# Reshaping a minibinder for PTS glucose transporter subunit IIA

The binder covered a surface of PTS glucose transporter subunit IIA where strands bearing several small side chains meet a loop phenylalanine. Histidines, methionines and a second phenylalanine lay nearby, with polar and charged groups around them. The structures and outcomes here were computed rather than measured, so every effect on binding is a prediction.

Target sequence: MNWHNLFKKKTPALRPQILKDNVLYVPAQGTYLPLDQVSDPAFASKSMGDGFAIMPEGKILYAPVSGEVAGTFPTGHALTLKSENGLEILIHVGIDTVELNGRGFEPIAQQGQQITAGDPLLRFDLAAIRKAGYDPTIMVIVMNPRDVHLTPLAEGSVQALDEAMQF

Starting binder, 65 residues: MSREALISLLKHLFPRETVEKIEERIKNLDDLRVSFEVDDDDDDDFIEIKISTDSPTITFEIERR

Predicted starting complex, target first:
Amino acid sequence: MNWHNLFKKKTPALRPQILKDNVLYVPAQGTYLPLDQVSDPAFASKSMGDGFAIMPEGKILYAPVSGEVAGTFPTGHALTLKSENGLEILIHVGIDTVELNGRGFEPIAQQGQQITAGDPLLRFDLAAIRKAGYDPTIMVIVMNPRDVHLTPLAEGSVQALDEAMQF
Amino acid sequence: MSREALISLLKHLFPRETVEKIEERIKNLDDLRVSFEVDDDDDDDFIEIKISTDSPTITFEIERR
């Protein structure tokens, strides 16, 4: 019998007091950053979609919406969600972190998993990302924003599951 | 999104070789939508990428290994 399997720890979910279906929640403790202030022009220009960023201080990425995990990637640094409202959401942890080839990232959620806002998605090693020379800023992008208008609700220091944007 | 924005997105997500294959298939398209889908019968070895205009939709299946 594998002793490690008997003590496999679970990362508990977080929940807002009132779960709203028109809110993007903050996915990690840190500092809220308007998307146009991200250092990578591909994100800052909003050419991939509108959204927000977090300069993280935590270790766990939490779901900013309820829905389904639509895609996970072999390098573990990003994932996509399909919200219950039909939003296509990219969460990208760090800038150019595809180059880390999985180092510093531990998947928690699986492709196809049904999720509620506040479910844990990914564990990331902030110190390892920074030591490798990468910016660990997390981007939350709505990729299908044709008629979606995003309004900021947050600024400055934030906790996971604070309300980041309304739509 | 523009084709250029989609290619930039894919470069953030996948190795260069994968992106080059997709880039060739979409080289003359614009005003694109991208979605990532769970395959109904997939055992999680693949990610499905749908790239669409108003019509048609182009689907890629990429191994996650």

At the start, the binder's first helix set A5 against target S47, L9 against target M48, and H12 among target D40, F43, H77 and H92. Binder L13, F14, F36 and I47 surrounded target F73. Each round made swaps in the best binder so far, called the reference, and was compared with it.

## Round 1: H12L+V34N

H12L+V34N ranked worse and was dropped. In the reference, helix residue H12 hydrogen-bonded to target D40, rested against target F43 and H92, and made backbone hydrogen bonds with target H77 and H92. Strand residue V34 only grazed the target. The variant could not be placed reliably, but leucine's inability to form side-chain hydrogen bonds is one possible cause.

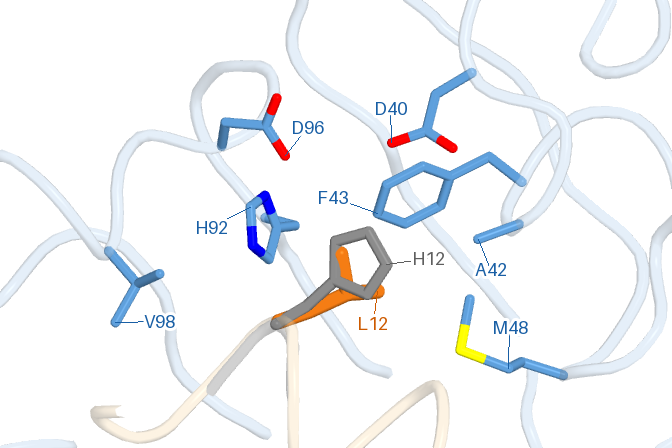
H12L is shown with the old side chain in gray, the new in orange, and target residues including D40, F43 and H92 in blue. Each close-up shows one of several predicted models, with close polar atoms joined by dashes; only those that persist from model to model count as bonds in the text.

## Round 2: F14A+S35R+F36I

F14A+S35R+F36I was predicted to impair binding and was not kept. Loop residue F14 had touched target F73, while on the first strand S35 met target E88 and F36 covered target A70, F73, T80 and M143. No dependable complex emerged. Removing both aromatic rings plausibly weakened the packing around target F73, although the new arginine may have contributed.

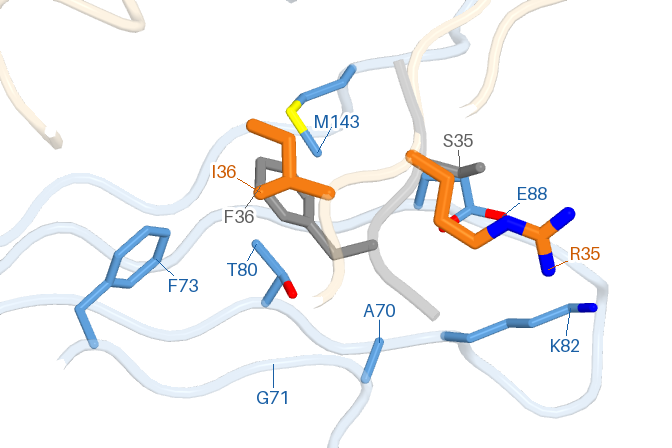
F36I and S35R appear beside target F73, T80, E88 and M143.

## Round 3: L13T+F36N+D42S

L13T+F36N+D42S gave a poorer predicted binder, so the reference stood. Helix residue L13 and strand residue F36 had both leaned on target F73, whereas loop residue D42 had no lasting contact. The variant's position was uncertain, but smaller, polar side chains would probably shield that ring less well.

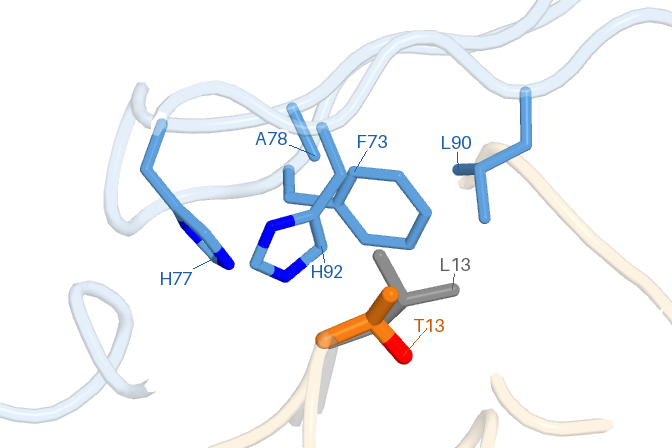
L13T is shown near target F73, H77, A78, L90 and H92.

## Round 4: A5N+F14I

A5N+F14I was expected to hurt and was discarded. Binder A5 had sat against target S47, and binder F14 against target F73. Asparagine suits a helix less well than alanine, and isoleucine lacks phenylalanine's flat face. Without a trustworthy model of the complex, either explanation remained possible.

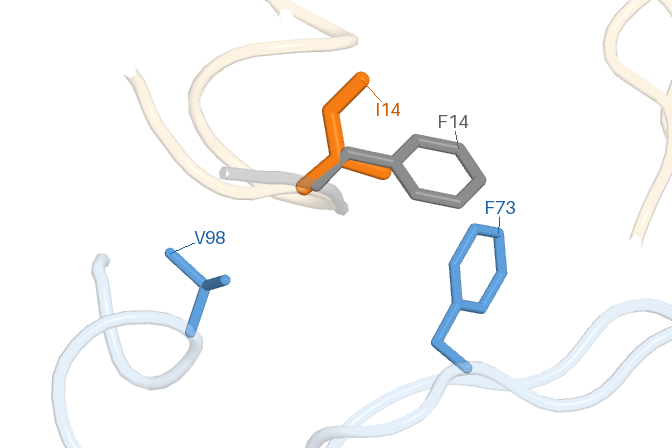
F14I is drawn with target F73 and V98.

## Round 5: S8V+D31F

S8V+D31F ranked about the same, leaving the reference unchanged. Valine at helix position 8 skimmed target A42 and M48, as serine had. Loop residue D31 lost its salt bridge to target R146, and phenylalanine found no steady partner. Contacts also shifted along the binder's strands, so the bridge was apparently either dispensable or compensated for.

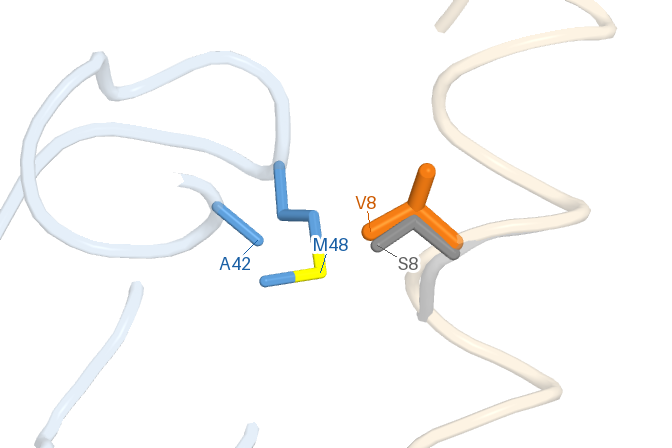
S8V appears next to target A42 and M48.

## Round 6: V38P+F46Y+I47L

V38P+F46Y+I47L was predicted to improve binding and became the reference. On the first strand, P38 kept valine's contacts with target Q111 and G112 and added target A70. On the second, Y46 retained the backbone hydrogen bond to target Q111, and L47 still lay against target G71 and F73. Binder R33 also ceased to sit near the like-charged target R146. Closer packing or reduced repulsion could explain the gain, but no swap was isolated.

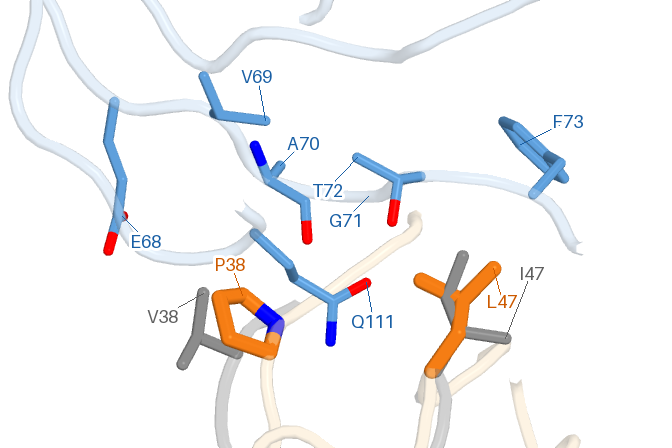
V38P and I47L are shown with target A70, G71, F73 and Q111.

## Round 7: P15A+R33H

P15A+R33H ranked better, and both swaps were carried forward. Loop position 15 had no persistent contact before or after. On the first strand, H33 replaced an unengaged arginine, hydrogen-bonded to target E88 and settled against target P145. A compact ring seemed to suit this site, although an indirect effect of P15A could not be excluded.

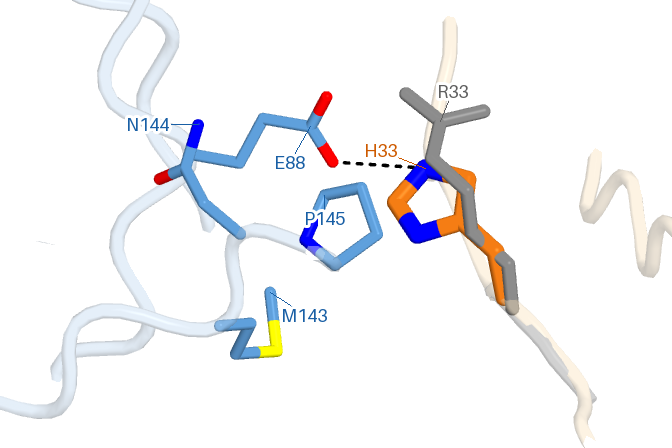
R33H is drawn beside target E88, M143, N144 and P145.

## Round 8: M1I+L47R

M1I+L47R made a far poorer predicted binder and was rejected. Terminal M1 had only brushed target S47 and M48, but strand residue L47 had fitted against target G71 and F73. Although no convincing bound arrangement was found, the likelier cause was arginine, whose charge is costly to bury against a nonpolar surface.

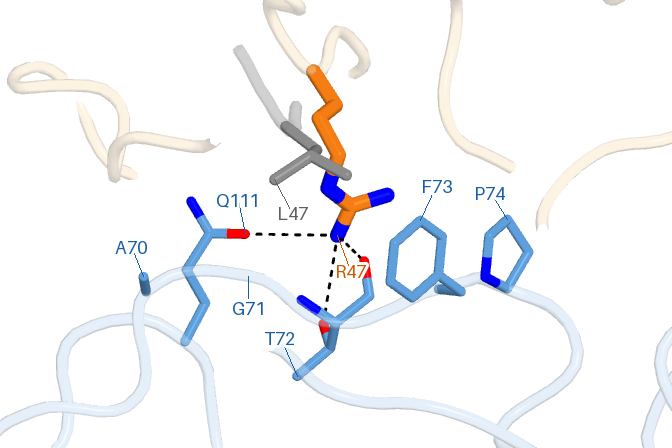
L47R appears with target G71, T72, F73 and Q111.

## Round 9: P56E+R64L

P56E+R64L ranked far better and became the new reference. Loop position 56 made no stable target contact with either side chain. Near the binder's C terminus, R64 had hydrogen-bonded to target T72 and touched target Q111; L64 instead lay against target F73 and P74. Extending the nonpolar cluster plausibly outweighed a hydrogen bond that water could replace, though the swaps were not tested separately.

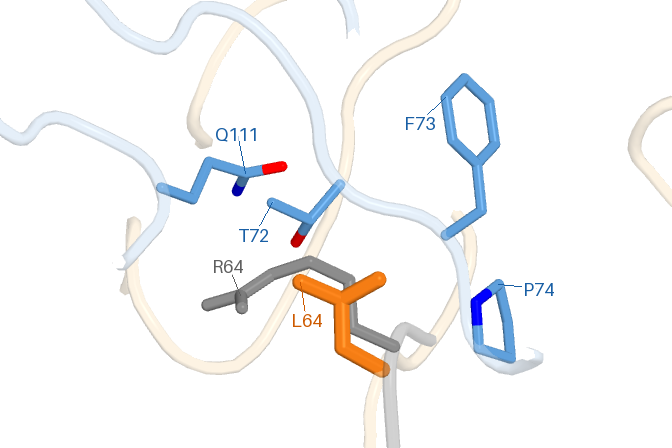
R64L is shown among target T72, F73, P74 and Q111.

## Round 10: S35V+E37G+R65N

S35V+E37G+R65N left predicted binding essentially unchanged and was not adopted. Before and after, strand position 35 lightly touched target E88, position 37 grazed target A70 and Q111, and terminal position 65 had no regular partner. Binder E37 had formed a salt bridge with target K82 in the starting design, but the reference already lacked it, so there was apparently little to lose.

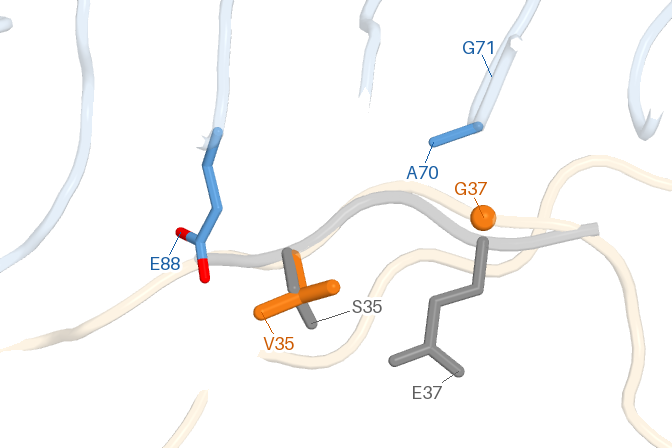
E37G and S35V are drawn with target A70, G71 and E88.

## Round 11: L9W+F36R

L9W+F36R was expected to hurt severely, and the reference stayed. Helix residue L9 had rested on target M48, and strand residue F36 on target F73, T80 and M143. The variant had no well-defined placement. Tryptophan may have crowded the helix contact, while arginine would have brought charge into a largely nonpolar patch.

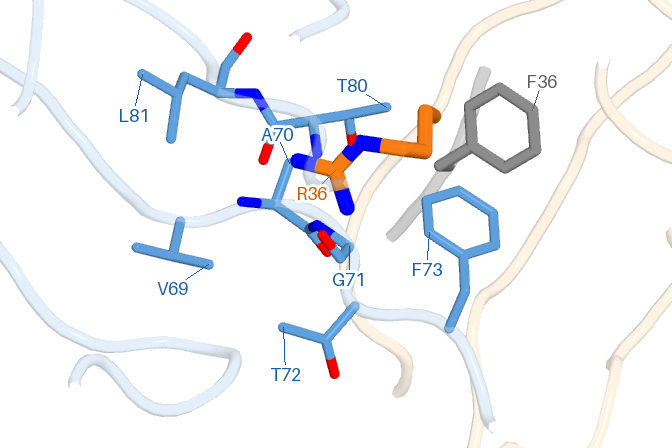
F36R, laid onto the earlier design's pose, is shown with target A70, F73 and T80.

## Round 12: T53S+E63P

T53S+E63P ranked level with the reference and was not retained. Loop position 53 formed no consistent contact, and position 63, on the third strand, just reached target P74 as either glutamate or proline. Proline often disrupts strands, but it appeared tolerable this close to the chain's end.

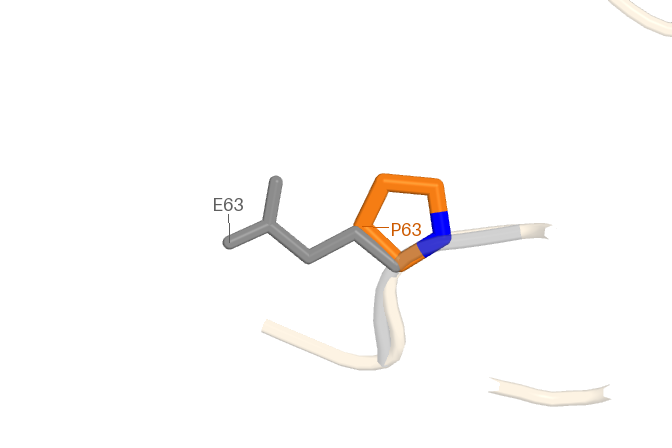
E63P is shown with no target residue close enough to be drawn.

## Round 13: L13Y+F14I+D44L

L13Y+F14I+D44L ranked far worse and was dropped. In the reference, binder L13 met target F73, binder F14 met target F73 and P74, and loop residue D44 skimmed target Q110 and Q111. The new contacts could not be established. Tyrosine may have been too bulky at position 13, but F14I had also featured in an earlier setback.

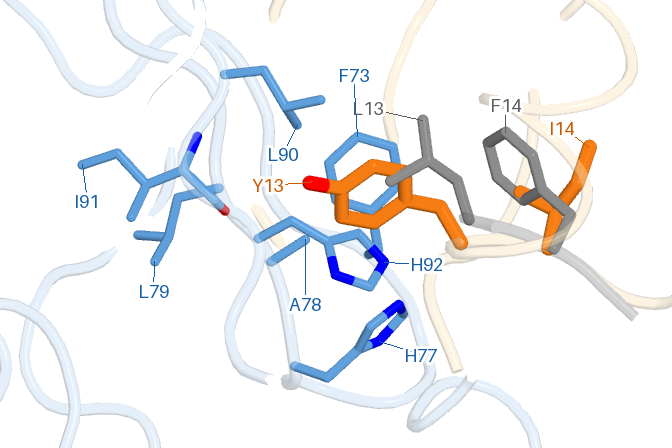
L13Y and F14I, laid onto the earlier design's pose, appear near target F73, H77, L90 and H92.

## Round 14: H12N+E37V+D43Y

H12N+E37V+D43Y was predicted to impair binding and was set aside. Binder N12 preserved the packing with target F43 and H92 and the backbone hydrogen bonds, but lost the hydrogen bond to target D40. Binder V37 remained marginal, and loop residue Y43 kept aspartate's backbone hydrogen bond to target Q111. The clearest suspect was therefore asparagine, perhaps too short to reach the target's carboxylate.

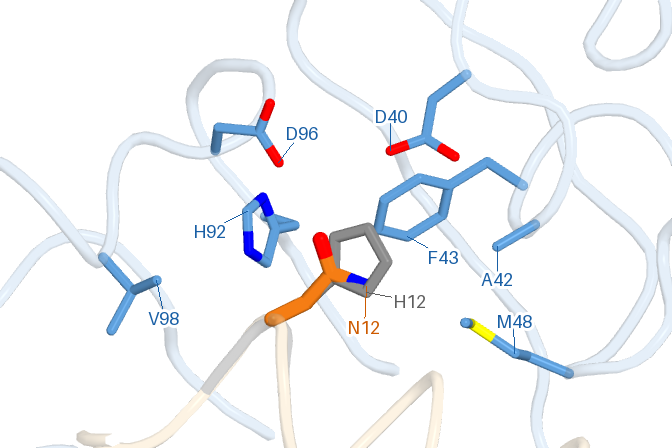
H12N is drawn among target D40, F43, M48 and H92.

## Round 15: L9R+L13F+E37N

L9R+L13F+E37N produced a much poorer predicted binder and was discarded. The helix leucines had contacted target M48 and F73, respectively, while binder E37 was peripheral. The variant's binding mode was unresolved. Charge at position 9 or extra bulk at position 13 could have unseated the helix.

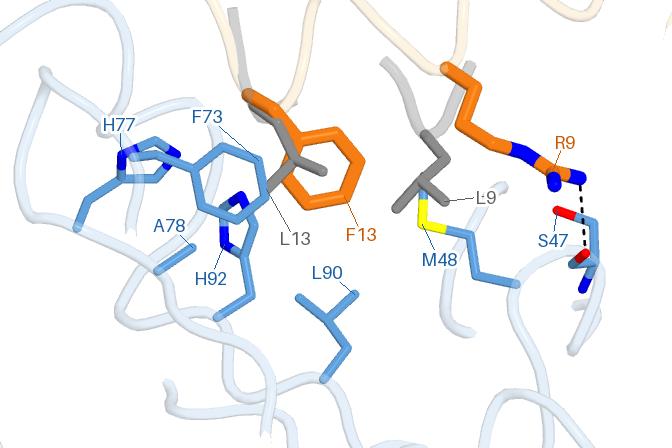
L13F and L9R are shown with target S47, M48, F73 and H92.

## Round 16: F14L+H33Y+D43T

F14L+H33Y+D43T was expected to make little difference, and the reference held. Binder L14 kept contact with target F73 but not P74. Binder Y33 stayed against target P145 without the hydrogen bond to target E88, suggesting that ring packing might suffice there. Binder T43 retained its backbone hydrogen bond to target Q111, and both it and L47 gained packing against that glutamine, possibly offsetting the losses.

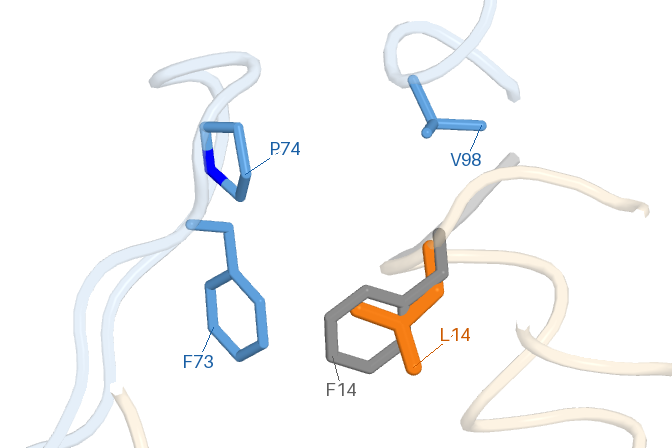
F14L appears beside target F73, P74 and V98.

## Round 17: A5L+L64Y

A5L+L64Y was predicted to impair binding greatly and was rejected. Helix residue L5 reached target M48 as well as S47. Binder Y64 hydrogen-bonded to target T72 and Q111 and still touched target P74, but left target F73. Elsewhere, binder H12 lost its packing against target H92, and binder H33 its hydrogen bond to target E88. Like arginine before it, tyrosine may have made polar contacts at the expense of more valuable nonpolar ones, although the larger L5 could also have displaced the helix.

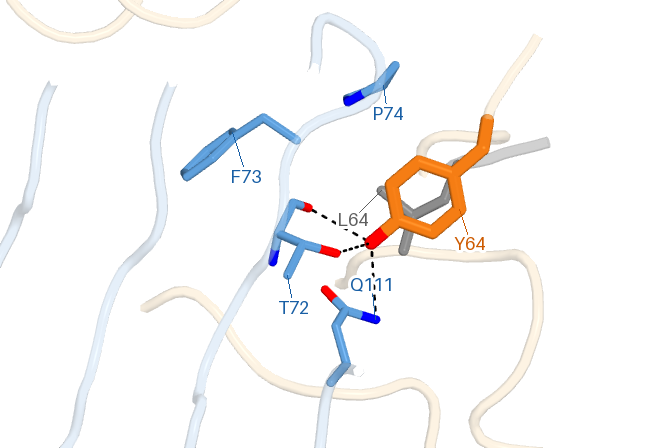
L64Y is drawn with target T72, F73, P74 and Q111.

## The resulting design: P15A+R33H+V38P+F46Y+I47L+P56E+R64L

The best design was the reference established in round 9, which also carried the swaps from rounds 6 and 7. It ranked far better than the start, and its interface was predicted with confidence.

Final sequence: MSREALISLLKHLFARETVEKIEERIKNLDDLHVSFEPDDDDDDDYLEIKISTDSETITFEIELR

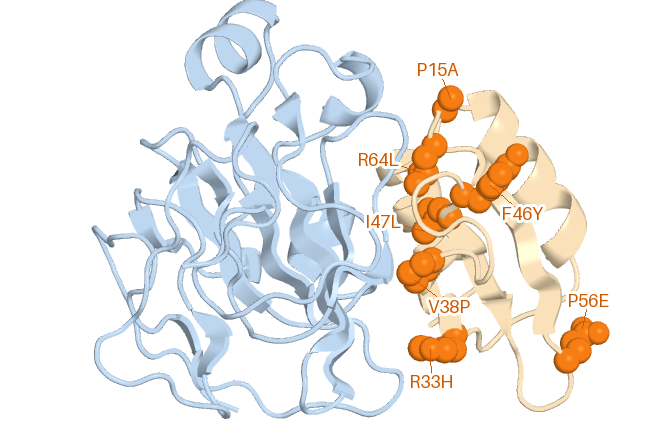
The final complex is shown with the target in pale blue, the binder in pale orange, and side chains that differ from the start as orange spheres.

## What this target wants from a binder

The predictions favored a nonpolar collar around target F73, built from binder L13, F14, F36, L47 and L64. Leucine was the preferred residue among those tried at 13 and 64, and phenylalanine at 36. Position 14 appeared to accept phenylalanine or leucine, and position 47 leucine or isoleucine.

Along the helix, they favored a small A5 beside target S47, L9 against target M48, and H12, which combined ring packing with a hydrogen bond to target D40. At the edges, they favored a ring at binder position 33 against target P145, binder P38 against target A70 and Q111, and backbone hydrogen bonds from positions 43 and 46 to target Q111, which survived changes of side chain.

Because swaps always came in groups, these individual preferences remain inferences. With that caution, the predictions argued against charged or polar side chains in the collar, aromatic bulk at binder positions 9 and 13, charge at 9, and replacing H12. They also argued against gaining a hydrogen bond at position 64 at the cost of contact with target F73.